The target is a DUF924 domain-containing protein from Pseudomonadota; the sequence shown may be one domain of it.

Target sequence: MFSVMPLVHAEGPGHRERLERVVALAERIAREVPEPLRPLHEFSAGQARGHLDVITRFGRFPHRNPILGRASTPEEEAYLAKGDFVHQRRMP

Starting binder, a minibinder of 94 residues: MLIFSKEKLKEIMEDVKSGDFDKASEKIISSILDDLGSYSKLMAAATDDKEKKETFLNMKDYAQDITSFEGATKDKFSNLSKVLKSLFNKAIKQ

The two are predicted to dock like this:
Amino acid sequence: MFSVMPLVHAEGPGHRERLERVVALAERIAREVPEPLRPLHEFSAGQARGHLDVITRFGRFPHRNPILGRASTPEEEAYLAKGDFVHQRRMP
Amino acid sequence: MLIFSKEKLKEIMEDVKSGDFDKASEKIISSILDDLGSYSKLMAAATDDKEKKETFLNMKDYAQDITSFEGATKDKFSNLSKVLKSLFNKAIKQ
């Protein structure tokens, strides 16, 4: 079976809809798992919601703009200046 | 974010219910390696630099999601996030 994880971060047509489905799935799993697994799945659902929020708001991941040579909108620049999204951290 | 296949989730839940957190951790890591393998296949199949770059950015963001799990795994899965950071660092240095 093909992993769906490569599609979760793929910008383009249908991205928001894919994230909506992933959020719903992650939230259901978090409700259904045994207690020791719940923090892991609640964190995963929170990440999914965070990704959905960014794509709903901008249609793309603004942190990729400099890397891809894309001009950021003023709203995206204001968002990036806050530094709140998980993907804005530097990789070690 | 981390989403297990239905089969893998069932196995992990069974391990947790049995108190076998080491086995559950191994299966969680295995699921992450399967995800990374999917990115490797997509990189190998990419036909131009744009597609390779997009696939790499998707993989990088996935890995960053995974490295952020340390707090969520602190009790029962205390070293999982650290192990995943080590595996990710080795994969990215290539």

Every structure and every outcome below is computed by structure prediction; none has been measured.

## Variant 1: helices 2 and 3

Our model suggests that combining tyrosine in place of Phe21, tryptophan in place of Tyr39, tryptophan in place of Lys53 and threonine in place of Asn58 severely hinders recognition of the target. The starting design remains the running best. In it, helix 2 sets Phe21 against the target's Pro36, while Tyr39 lies on the target's Pro6 and its side chain hydrogen-bonds to the backbone of the target's Met5. On helix 3, Lys53 reaches the backbone of the target's Ile67 and also touches Leu68, and Asn58 touches the target's His9 and hydrogen-bonds to Arg64. The model finds no dependable placement for the variant, so the contacts cannot say which of the four substitutions does the harm. Tryptophan has no hydroxyl like tyrosine's, which may cost the bond at Met5.

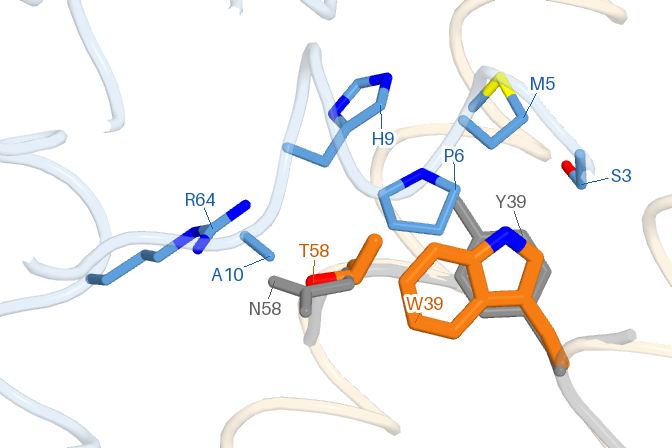
Close-up of tryptophan in place of Tyr39 and threonine in place of Asn58, with old side chains gray, new ones orange, and the target's Ser3, Met5, Pro6, His9, Ala10 and Arg64 blue. These views use one predicted model apiece and draw its polar contacts as dashes; only those that persist from model to model count as bonds in the text.

## Variant 2: Phe69

The effect of glutamine in place of Phe69 on binding is predicted to be strongly detrimental, and the substitution is not kept. Phe69 sits on helix 3 of the binder, where its ring meets four target residues: Leu40, Phe43, Ser44 and Gln47. With glutamine there, the model no longer settles on a way to dock the binder, so no replacement contacts can be read. Because this is the only substitution, the predicted loss belongs to it. A likely reason is that a polar side chain is a poor substitute for an aromatic one beside Leu40 and Phe43.

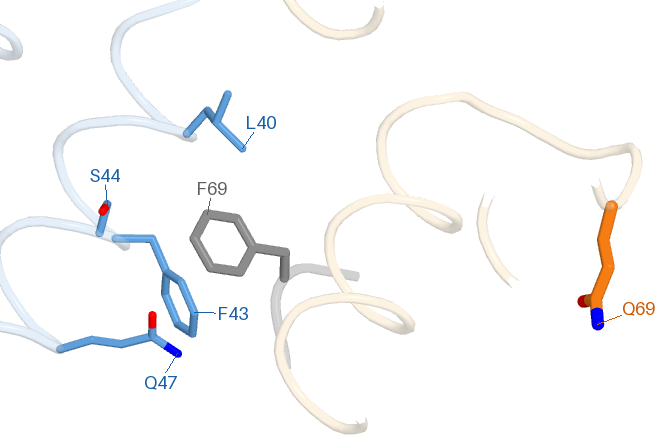
Close-up of glutamine in place of Phe69, laid onto the earlier design's pose, with the target's Leu40, Phe43, Ser44 and Gln47.

## Variant 3: Phe77

All told, the variant with leucine in place of Phe77 is predicted to bind the target more weakly, and the running best is unchanged. Phe77 lies in the loop after helix 3 and rests against the target's Leu37. Leucine is also nonpolar, but here it only grazes Leu37. Elsewhere the binder's Glu70 gains a salt bridge with the target's Arg90, which does not make up the difference in the prediction. The smaller side chain, lacking an aromatic ring, probably covers Leu37 less well.

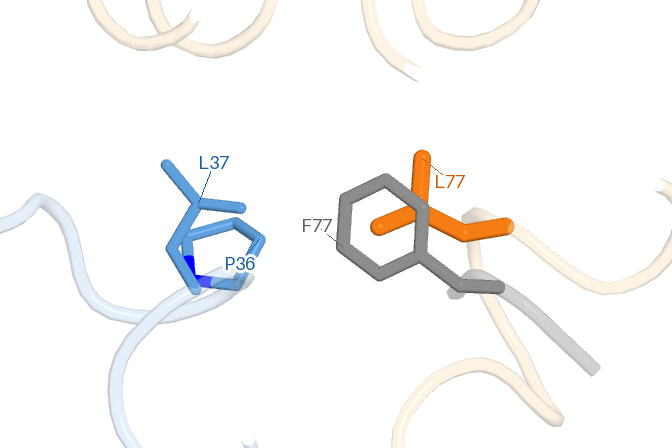
Close-up of leucine in place of Phe77, with the target's Pro36 and Leu37.

## Variant 4: helices 2 and 3

Methionine in place of Phe21, serine in place of Leu57, arginine in place of Lys60 and arginine in place of Phe69 vs. the running best: predicted far weaker. None of the four is carried forward.

On helix 2, Met21 has only a glancing contact with the target's Pro36, where Phe21 has a firm one. On helix 3, Leu57 covers the target's Arg64, Ile67 and Leu68, but Ser57 keeps only Arg64. Lys60 has no steady partner, and Arg60 just brushes the target's His63. Arg69 still lies on Leu40 and Phe43 and hydrogen-bonds to the target's Ser44, but it loses Gln47.

There are gains: the binder's Phe56 reaches the target's Ile67, Asp61 reaches His63, and Asp65 hydrogen-bonds to Gln47. Against them, Met1 loses its backbone hydrogen bond to Gln47, and Ser38 and Leu42 both leave the target's Pro6. The shrinking of nonpolar contact at position 57 may contribute, though the four effects cannot be separated.

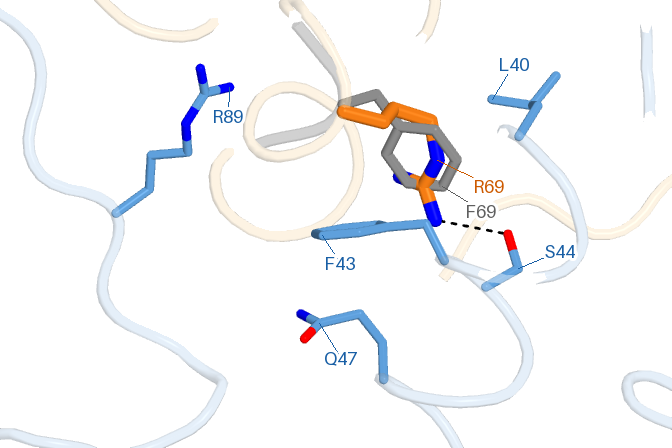
Close-up of arginine in place of Phe69, with the target's Leu40, Phe43, Ser44, Gln47 and Arg89.

## Variant 5: Ala72

Summary line: valine in place of Ala72 and binding to the target. Predicted direction: upward. Val72 is carried forward in a new running best. Position 72 is near the end of helix 3, and both alanine and valine lie against the target's Phe43. The binder's Met1 also gains a contact with the target's Val22. Since the substitution stands alone, the predicted gain is its own. Valine is larger and still nonpolar, so it may simply fill more of the space beside Phe43.

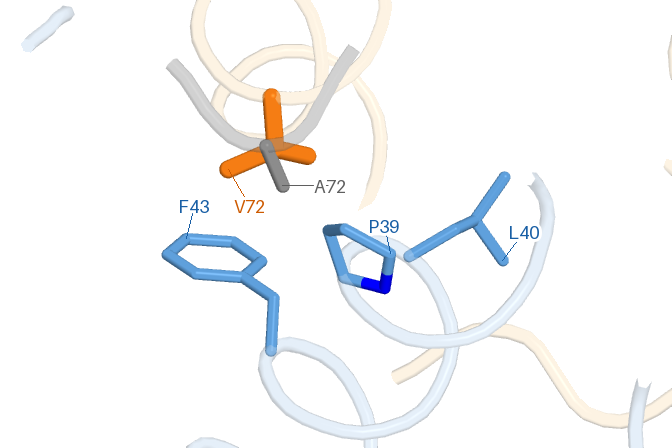
Close-up of valine in place of Ala72, with the target's Pro39, Leu40 and Phe43.

## Variant 6: Ser38

Our model suggests that aspartate in place of Ser38 does not noticeably affect recognition of the target, and serine stays. Ser38, on helix 2, touches the target's Pro6. Asp38 keeps that contact, adds one with the target's Phe2, and hydrogen-bonds to both the side chain and the backbone of Ser3. The binder's Leu42 also gains Phe2. In exchange, Tyr62 leaves the target's His9 and Phe88 leaves Arg90. The new polar contacts are perhaps offset by those losses; a longer list of contacts does not bring a better prediction here.

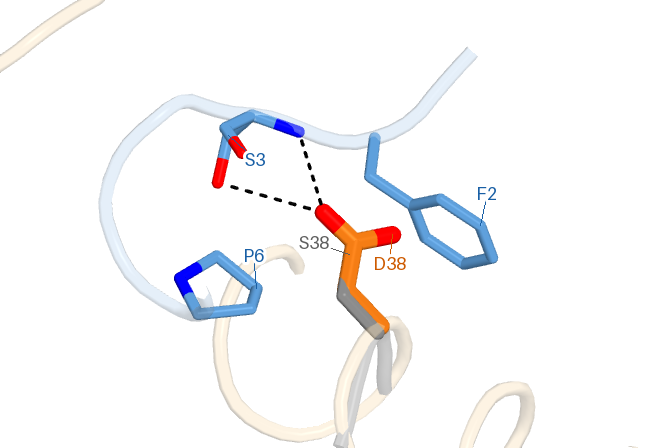
Close-up of aspartate in place of Ser38, with the target's Phe2, Ser3 and Pro6.

## Variant 7: Gln64

The effect of asparagine in place of Gln64 on binding is predicted to be neutral, and glutamine remains. Position 64 is on helix 3. In the running best, Gln64 makes only a faint contact with the target's His87; Asn64 makes similarly faint ones with Val86 and His87. The two side chains carry the same amide group and differ by a little length. With so light a touch on the target, that difference probably has little to act on.

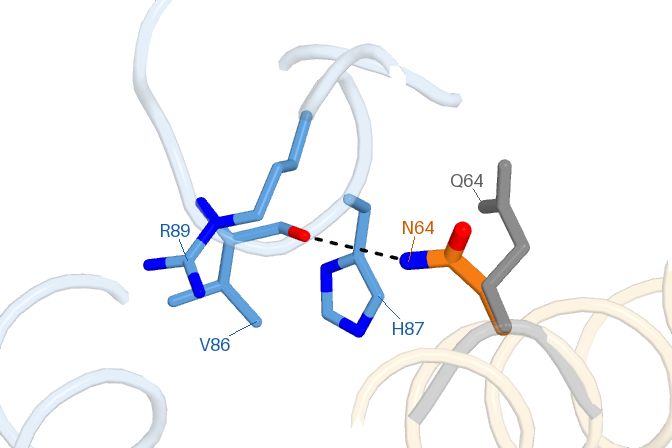
Close-up of asparagine in place of Gln64, with the target's Val86, His87 and Arg89.

## Variant 8: first loop and helix 3

All told, the variant with arginine in place of Phe4, alanine in place of Ser5, glycine in place of Asp61 and leucine in place of Ser68 is predicted to bind the target far more weakly. The running best keeps its original residues at all four positions. In the first loop, Phe4 lies against the target's Leu40 and His41, while Ser5 has no lasting contact. On helix 3, Asp61 touches the target's His9 and His87, hydrogen-bonds to His63 and forms a salt bridge with Arg64; Ser68 touches Phe43. No trustworthy placement emerges for the variant, so its own contacts are unknown. Glycine cannot supply the negative charge that meets Arg64, a possible factor, but nothing isolates it from the other three substitutions.

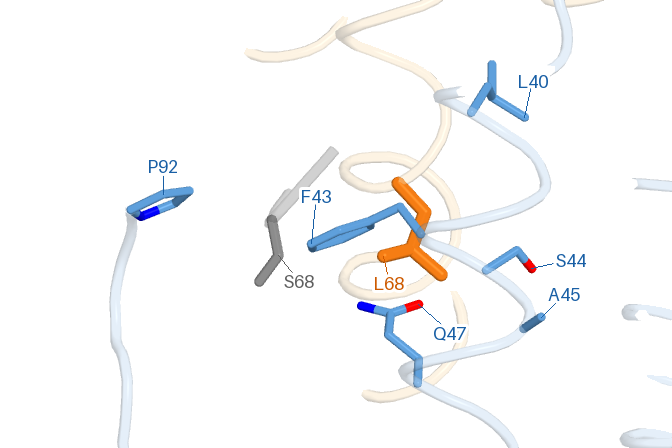
Close-up of leucine in place of Ser68, laid onto the earlier design's pose, with the target's Leu40, Phe43, Ser44, Ala45, Gln47 and Pro92.

## Variant 9: helices 1, 2 and 4

Glutamate in place of Met13, tyrosine in place of Phe21, valine in place of Asp35 and arginine in place of Lys93 vs. the running best: predicted stronger. All four join Val72 in the new running best.

On helix 1, Met13 touches the target's Val33 and Pro34, and Glu13 keeps only Pro34. On helix 2, Tyr21 holds the same contact with the target's Pro36 as Phe21, and Val35 holds the same contact with Met5 as Asp35. Position 93, on helix 4, has no steady partner either way. Elsewhere, the backbone of the binder's Asp61 gains a hydrogen bond to the target's His87 and Phe88 gains Pro92, while Met1 loses Val22.

Valine is a more natural neighbor for Met5 than a charged aspartate, which may help. The four arrive together, however, so the predicted gain belongs to the set.

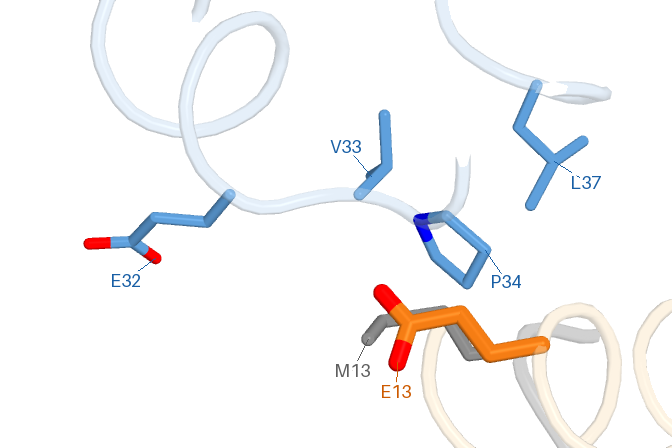
Close-up of glutamate in place of Met13, with the target's Glu32, Val33, Pro34 and Leu37.

## Variant 10: first loop, helices 1 and 3

Summary line: tyrosine in place of Leu2, tyrosine in place of Leu9, tryptophan in place of Glu13 and glutamate in place of Ser68, and binding to the target. Predicted direction: sharply downward. The running best stands.

In the first loop, Leu2 touches the target's Leu40 and its backbone hydrogen-bonds to Ser44; Tyr2 gives up both and meets the target's Leu7 instead. On helix 1, Leu9 sits firmly on the target's Ile29 and Val33, whereas Tyr9 only skims Met1, Ile29 and His41. Trp13 spreads over the target's Glu32, Val33, Pro34 and Leu37, and on helix 3 Glu68 keeps Ser68's contact with Phe43.

The binder's Ile92 gains the target's Met91, but Phe4 loses His41 and Asp61 loses its backbone bond to His87. The bulkier, more polar tyrosines may fit these nonpolar spots less well, though the set cannot be divided. Trp13's wide contact does not rescue it.

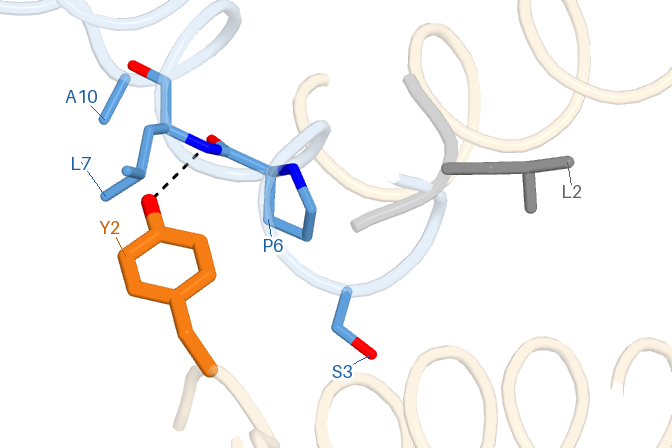
Close-up of tyrosine in place of Leu2, the old binder laid onto the new pose, with the target's Ser3, Pro6, Leu7 and Ala10.

## Variant 11: helices 1, 3 and 4

Our model suggests that glutamine in place of Glu13, glycine in place of Asp61, asparagine in place of Asp65 and lysine in place of Phe88 together greatly hinder recognition of the target. None is retained. In the running best, Glu13 on helix 1 touches the target's Pro34 and Phe88 on helix 4 touches Pro92. On helix 3, Asp61 pairs with Arg64 and bonds to His63 and His87, while Asp65 hydrogen-bonds to the target's His9, His51 and His87 and, through its backbone, to Gln47. The variant has no reliable docked arrangement to compare. Losing two negative charges that face histidines and an arginine could well matter, but the prediction does not single them out.

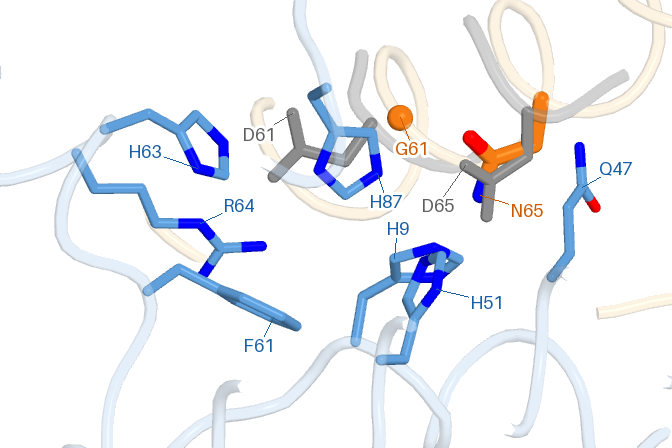
Close-up of asparagine in place of Asp65 and glycine in place of Asp61, laid onto the earlier design's pose, with the target's His9, Gln47, His51, Phe61, His63, Arg64 and His87.

## Variant 12: helices 1 and 2, and a loop

The effect of phenylalanine in place of Leu9, methionine in place of Val35, phenylalanine in place of Tyr39 and arginine in place of Lys76 on binding is predicted to be strongly detrimental. The running best is left alone. There, Leu9 on helix 1 touches the target's Ile29 and Val33. On helix 2, Val35 touches Met5, and Tyr39 touches Pro6 and hydrogen-bonds to the backbone of Met5. Lys76, in the loop after helix 3, scarcely meets the target's Glu35 and Pro36. The variant's position on the target is unresolved, so its contacts explain nothing directly. Phenylalanine lacks tyrosine's hydroxyl, so the bond at Met5 is a plausible casualty among several.

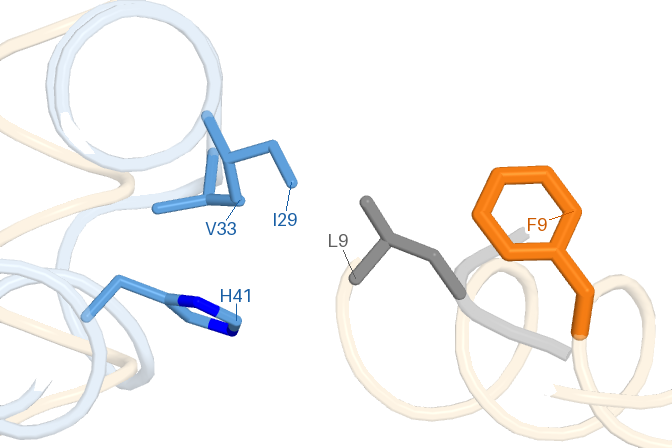
Close-up of phenylalanine in place of Leu9, laid onto the earlier design's pose, with the target's Ile29, Val33 and His41.

## Variant 13: helices 1 and 3

All told, the variant with leucine in place of Glu13, glutamate in place of Lys53, threonine in place of Asp61 and glutamate in place of Asp65 is predicted to bind the target far more weakly. The running best goes on without them.

Leu13, on helix 1, gains ground, touching the target's Val33, Pro34 and Leu37. The helix 3 positions fare differently. Glu53 merely skims Ile67 and Leu68, where Lys53 rests on Leu68. Thr61 keeps His9 and a hydrogen bond to Arg64 but loses the salt bridge, His63 and His87. Glu65 keeps His9 and the backbone bond to Gln47 but loses His51 and His87.

The whole binder also shifts on the target, and Lys17, Tyr62 and Phe88 lose their contacts with Pro34, His9 and Pro92. Uncharged threonine cannot replace aspartate's salt bridge, which may be part of the cost.

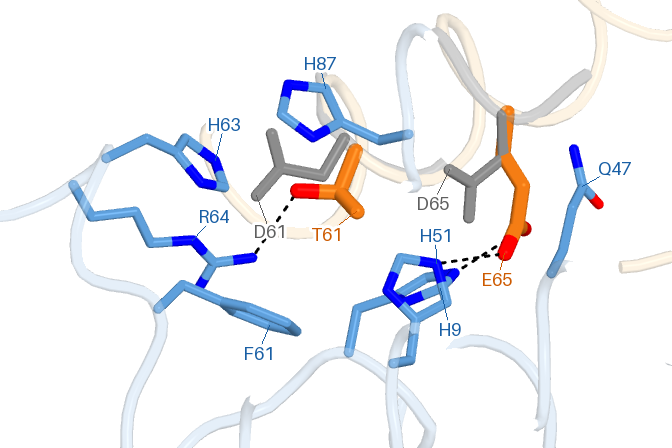
Close-up of glutamate in place of Asp65 and threonine in place of Asp61, with the target's His9, Gln47, His51, Phe61, His63, Arg64 and His87.

## Variant 14: Lys17

Valine in place of Lys17 vs. the running best: predicted equivalent. Lysine is kept. Position 17 is on helix 1, and either side chain touches the target's Pro34. The binder's Phe88 loses its contact with Pro92, with no visible effect on the prediction. Lysine's charge has no partner on the target here, so its removal probably costs little.

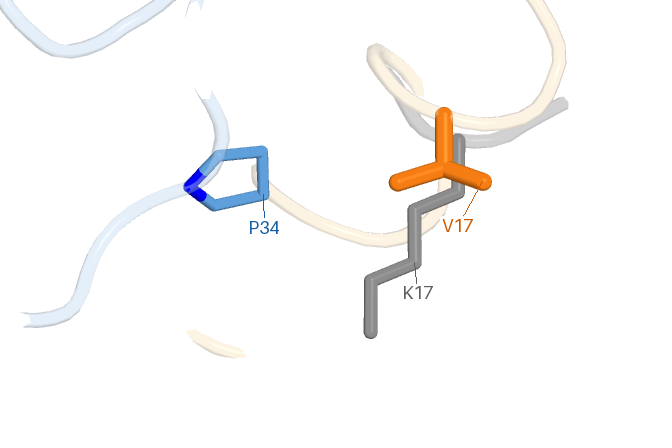
Close-up of valine in place of Lys17, with the target's Pro34.

## Variant 15: helix 3 and the loop after it

Summary line: glutamate in place of Asp61, glycine in place of Asp65, valine in place of Thr73 and aspartate in place of Phe77, and binding to the target. Predicted direction: sharply downward. The running best does not change. Its Asp61 and Asp65 hold the histidine and arginine contacts already described, Thr73 lightly touches the target's Leu40, and Phe77 covers Leu37. The model cannot place this variant consistently, so the separate effects stay hidden. Aspartate puts a charge where an aromatic ring meets nonpolar Leu37, one likely problem among several.

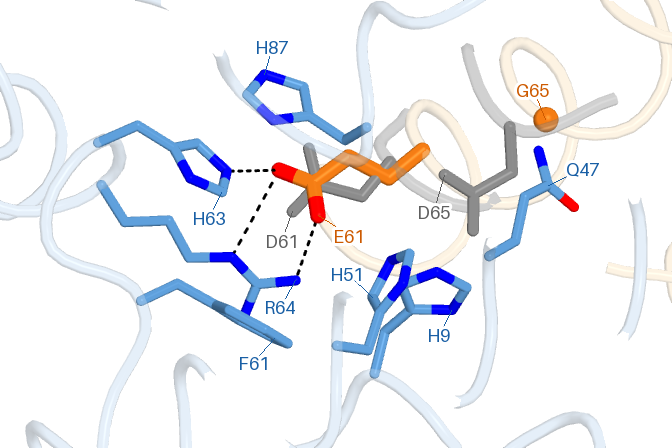
Close-up of glutamate in place of Asp61 and glycine in place of Asp65, with the target's His9, Gln47, His51, Phe61, His63, Arg64 and His87.

## Variant 16: first loop, helices 2, 3 and 4

Our model suggests that lysine in place of Ile3, valine in place of Leu42, valine in place of Phe69 and tryptophan in place of Phe88 together greatly hinder recognition of the target. All four are dropped. In the running best, Ile3 in the first loop touches the target's Met5 and Ala26, Leu42 on helix 2 touches Pro6, Phe69 on helix 3 covers Leu40, Phe43, Ser44 and Gln47, and Phe88 on helix 4 touches Pro92. No stable docking is predicted for the variant, so there are no new contacts to weigh. Lysine's charge is an unlikely match for Met5 and Ala26, but its share of the loss is unknown.

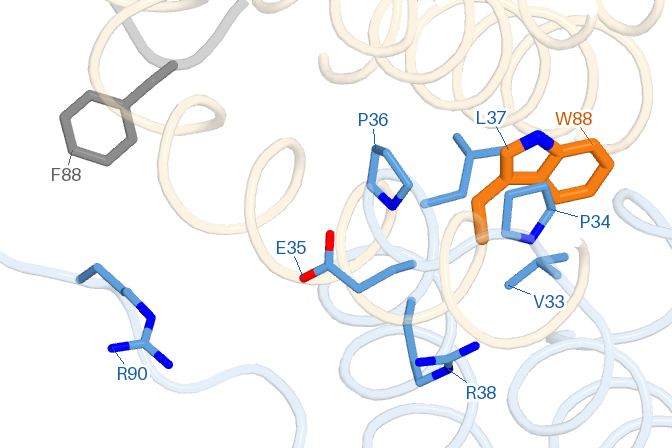
Close-up of tryptophan in place of Phe88, laid onto the earlier design's pose, with the target's Val33, Pro34, Glu35, Pro36, Leu37, Arg38 and Arg90.

## Variant 17: Ile92

The effect of threonine in place of Ile92 on binding is predicted to be neutral, and isoleucine stays. Ile92, on helix 4, makes slight contact with the target's Arg89 and Pro92; Thr92 makes slight contact with Arg89 alone. The binder's Phe77 gains the target's Leu40. A residue this loosely engaged probably has little influence, whichever side chain it carries.

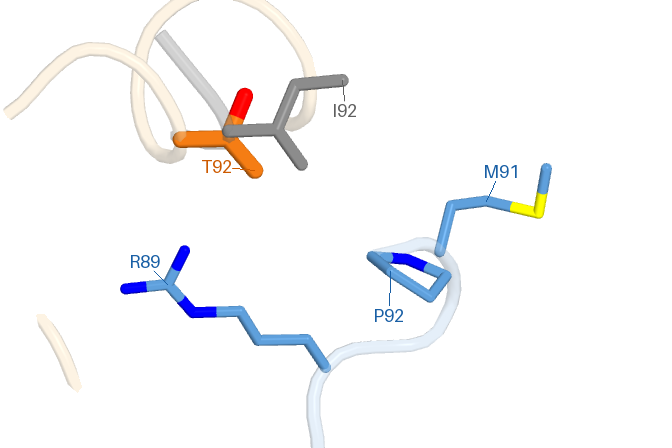
Close-up of threonine in place of Ile92, with the target's Arg89, Met91 and Pro92.

## The best design

The overall best is the running best from variant 9. It differs from the start by Val72, Glu13, Tyr21, Val35 and Arg93, and is predicted to bind far more strongly than the starting design.

Final binder sequence: MLIFSKEKLKEIEEDVKSGDYDKASEKIISSILDVLGSYSKLMAAATDDKEKKETFLNMKDYAQDITSFEGVTKDKFSNLSKVLKSLFNKAIRQ

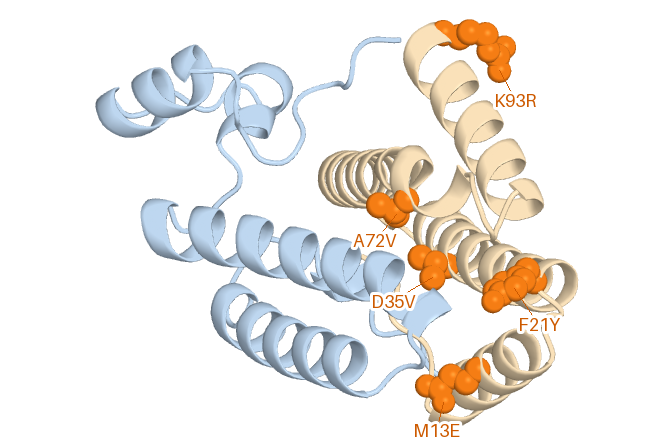
The whole final complex, with the target pale blue, the binder pale orange, and the side chains that differ from the start shown as orange spheres.

## What this target wants from a binder

The predictions favor an aromatic, nonpolar anchor on helix 3 facing the target's Leu40 and Phe43. Phe69 fills that role, and glutamine alone undoes it; arginine and valine also appear only in much weaker variants, though with other substitutions. Beside it, position 72 favors valine over alanine against Phe43. In the following loop, Phe77 is preferred to leucine over Leu37.

Farther along helix 3, the target offers His9, His51, His63, Arg64 and His87, a polar patch that suits acidic side chains. Asp61 and Asp65 serve it in the best design. Every variant that changes either one is predicted to be far weaker, even when glutamate keeps the charge, but always in company, so the case for aspartate is strong without being isolated.

Near the target's Met5 and Pro6, the best design uses Ile3, Val35, Tyr39 and Leu42. Nonpolar side chains suit this area, with Tyr39 adding a hydrogen bond to Met5's backbone. Leu9 against Ile29 and Val33, and Leu57 against Ile67 and Leu68, look worth keeping for similar reasons, though their replacements were never tried alone. Glu13 and Tyr21 belong to a favorable set, but their own shares are unknown.

Positions 17, 38, 64 and 92 tolerate the single substitutions tried there, and so offer room for other needs. What the predictions advise against is putting a polar side chain in place of Phe69, trimming Phe77, or disturbing the two aspartates. They also caution against counting contacts: Asp38 adds hydrogen bonds without a predicted gain, and the broad reach of Trp13 does not save its variant.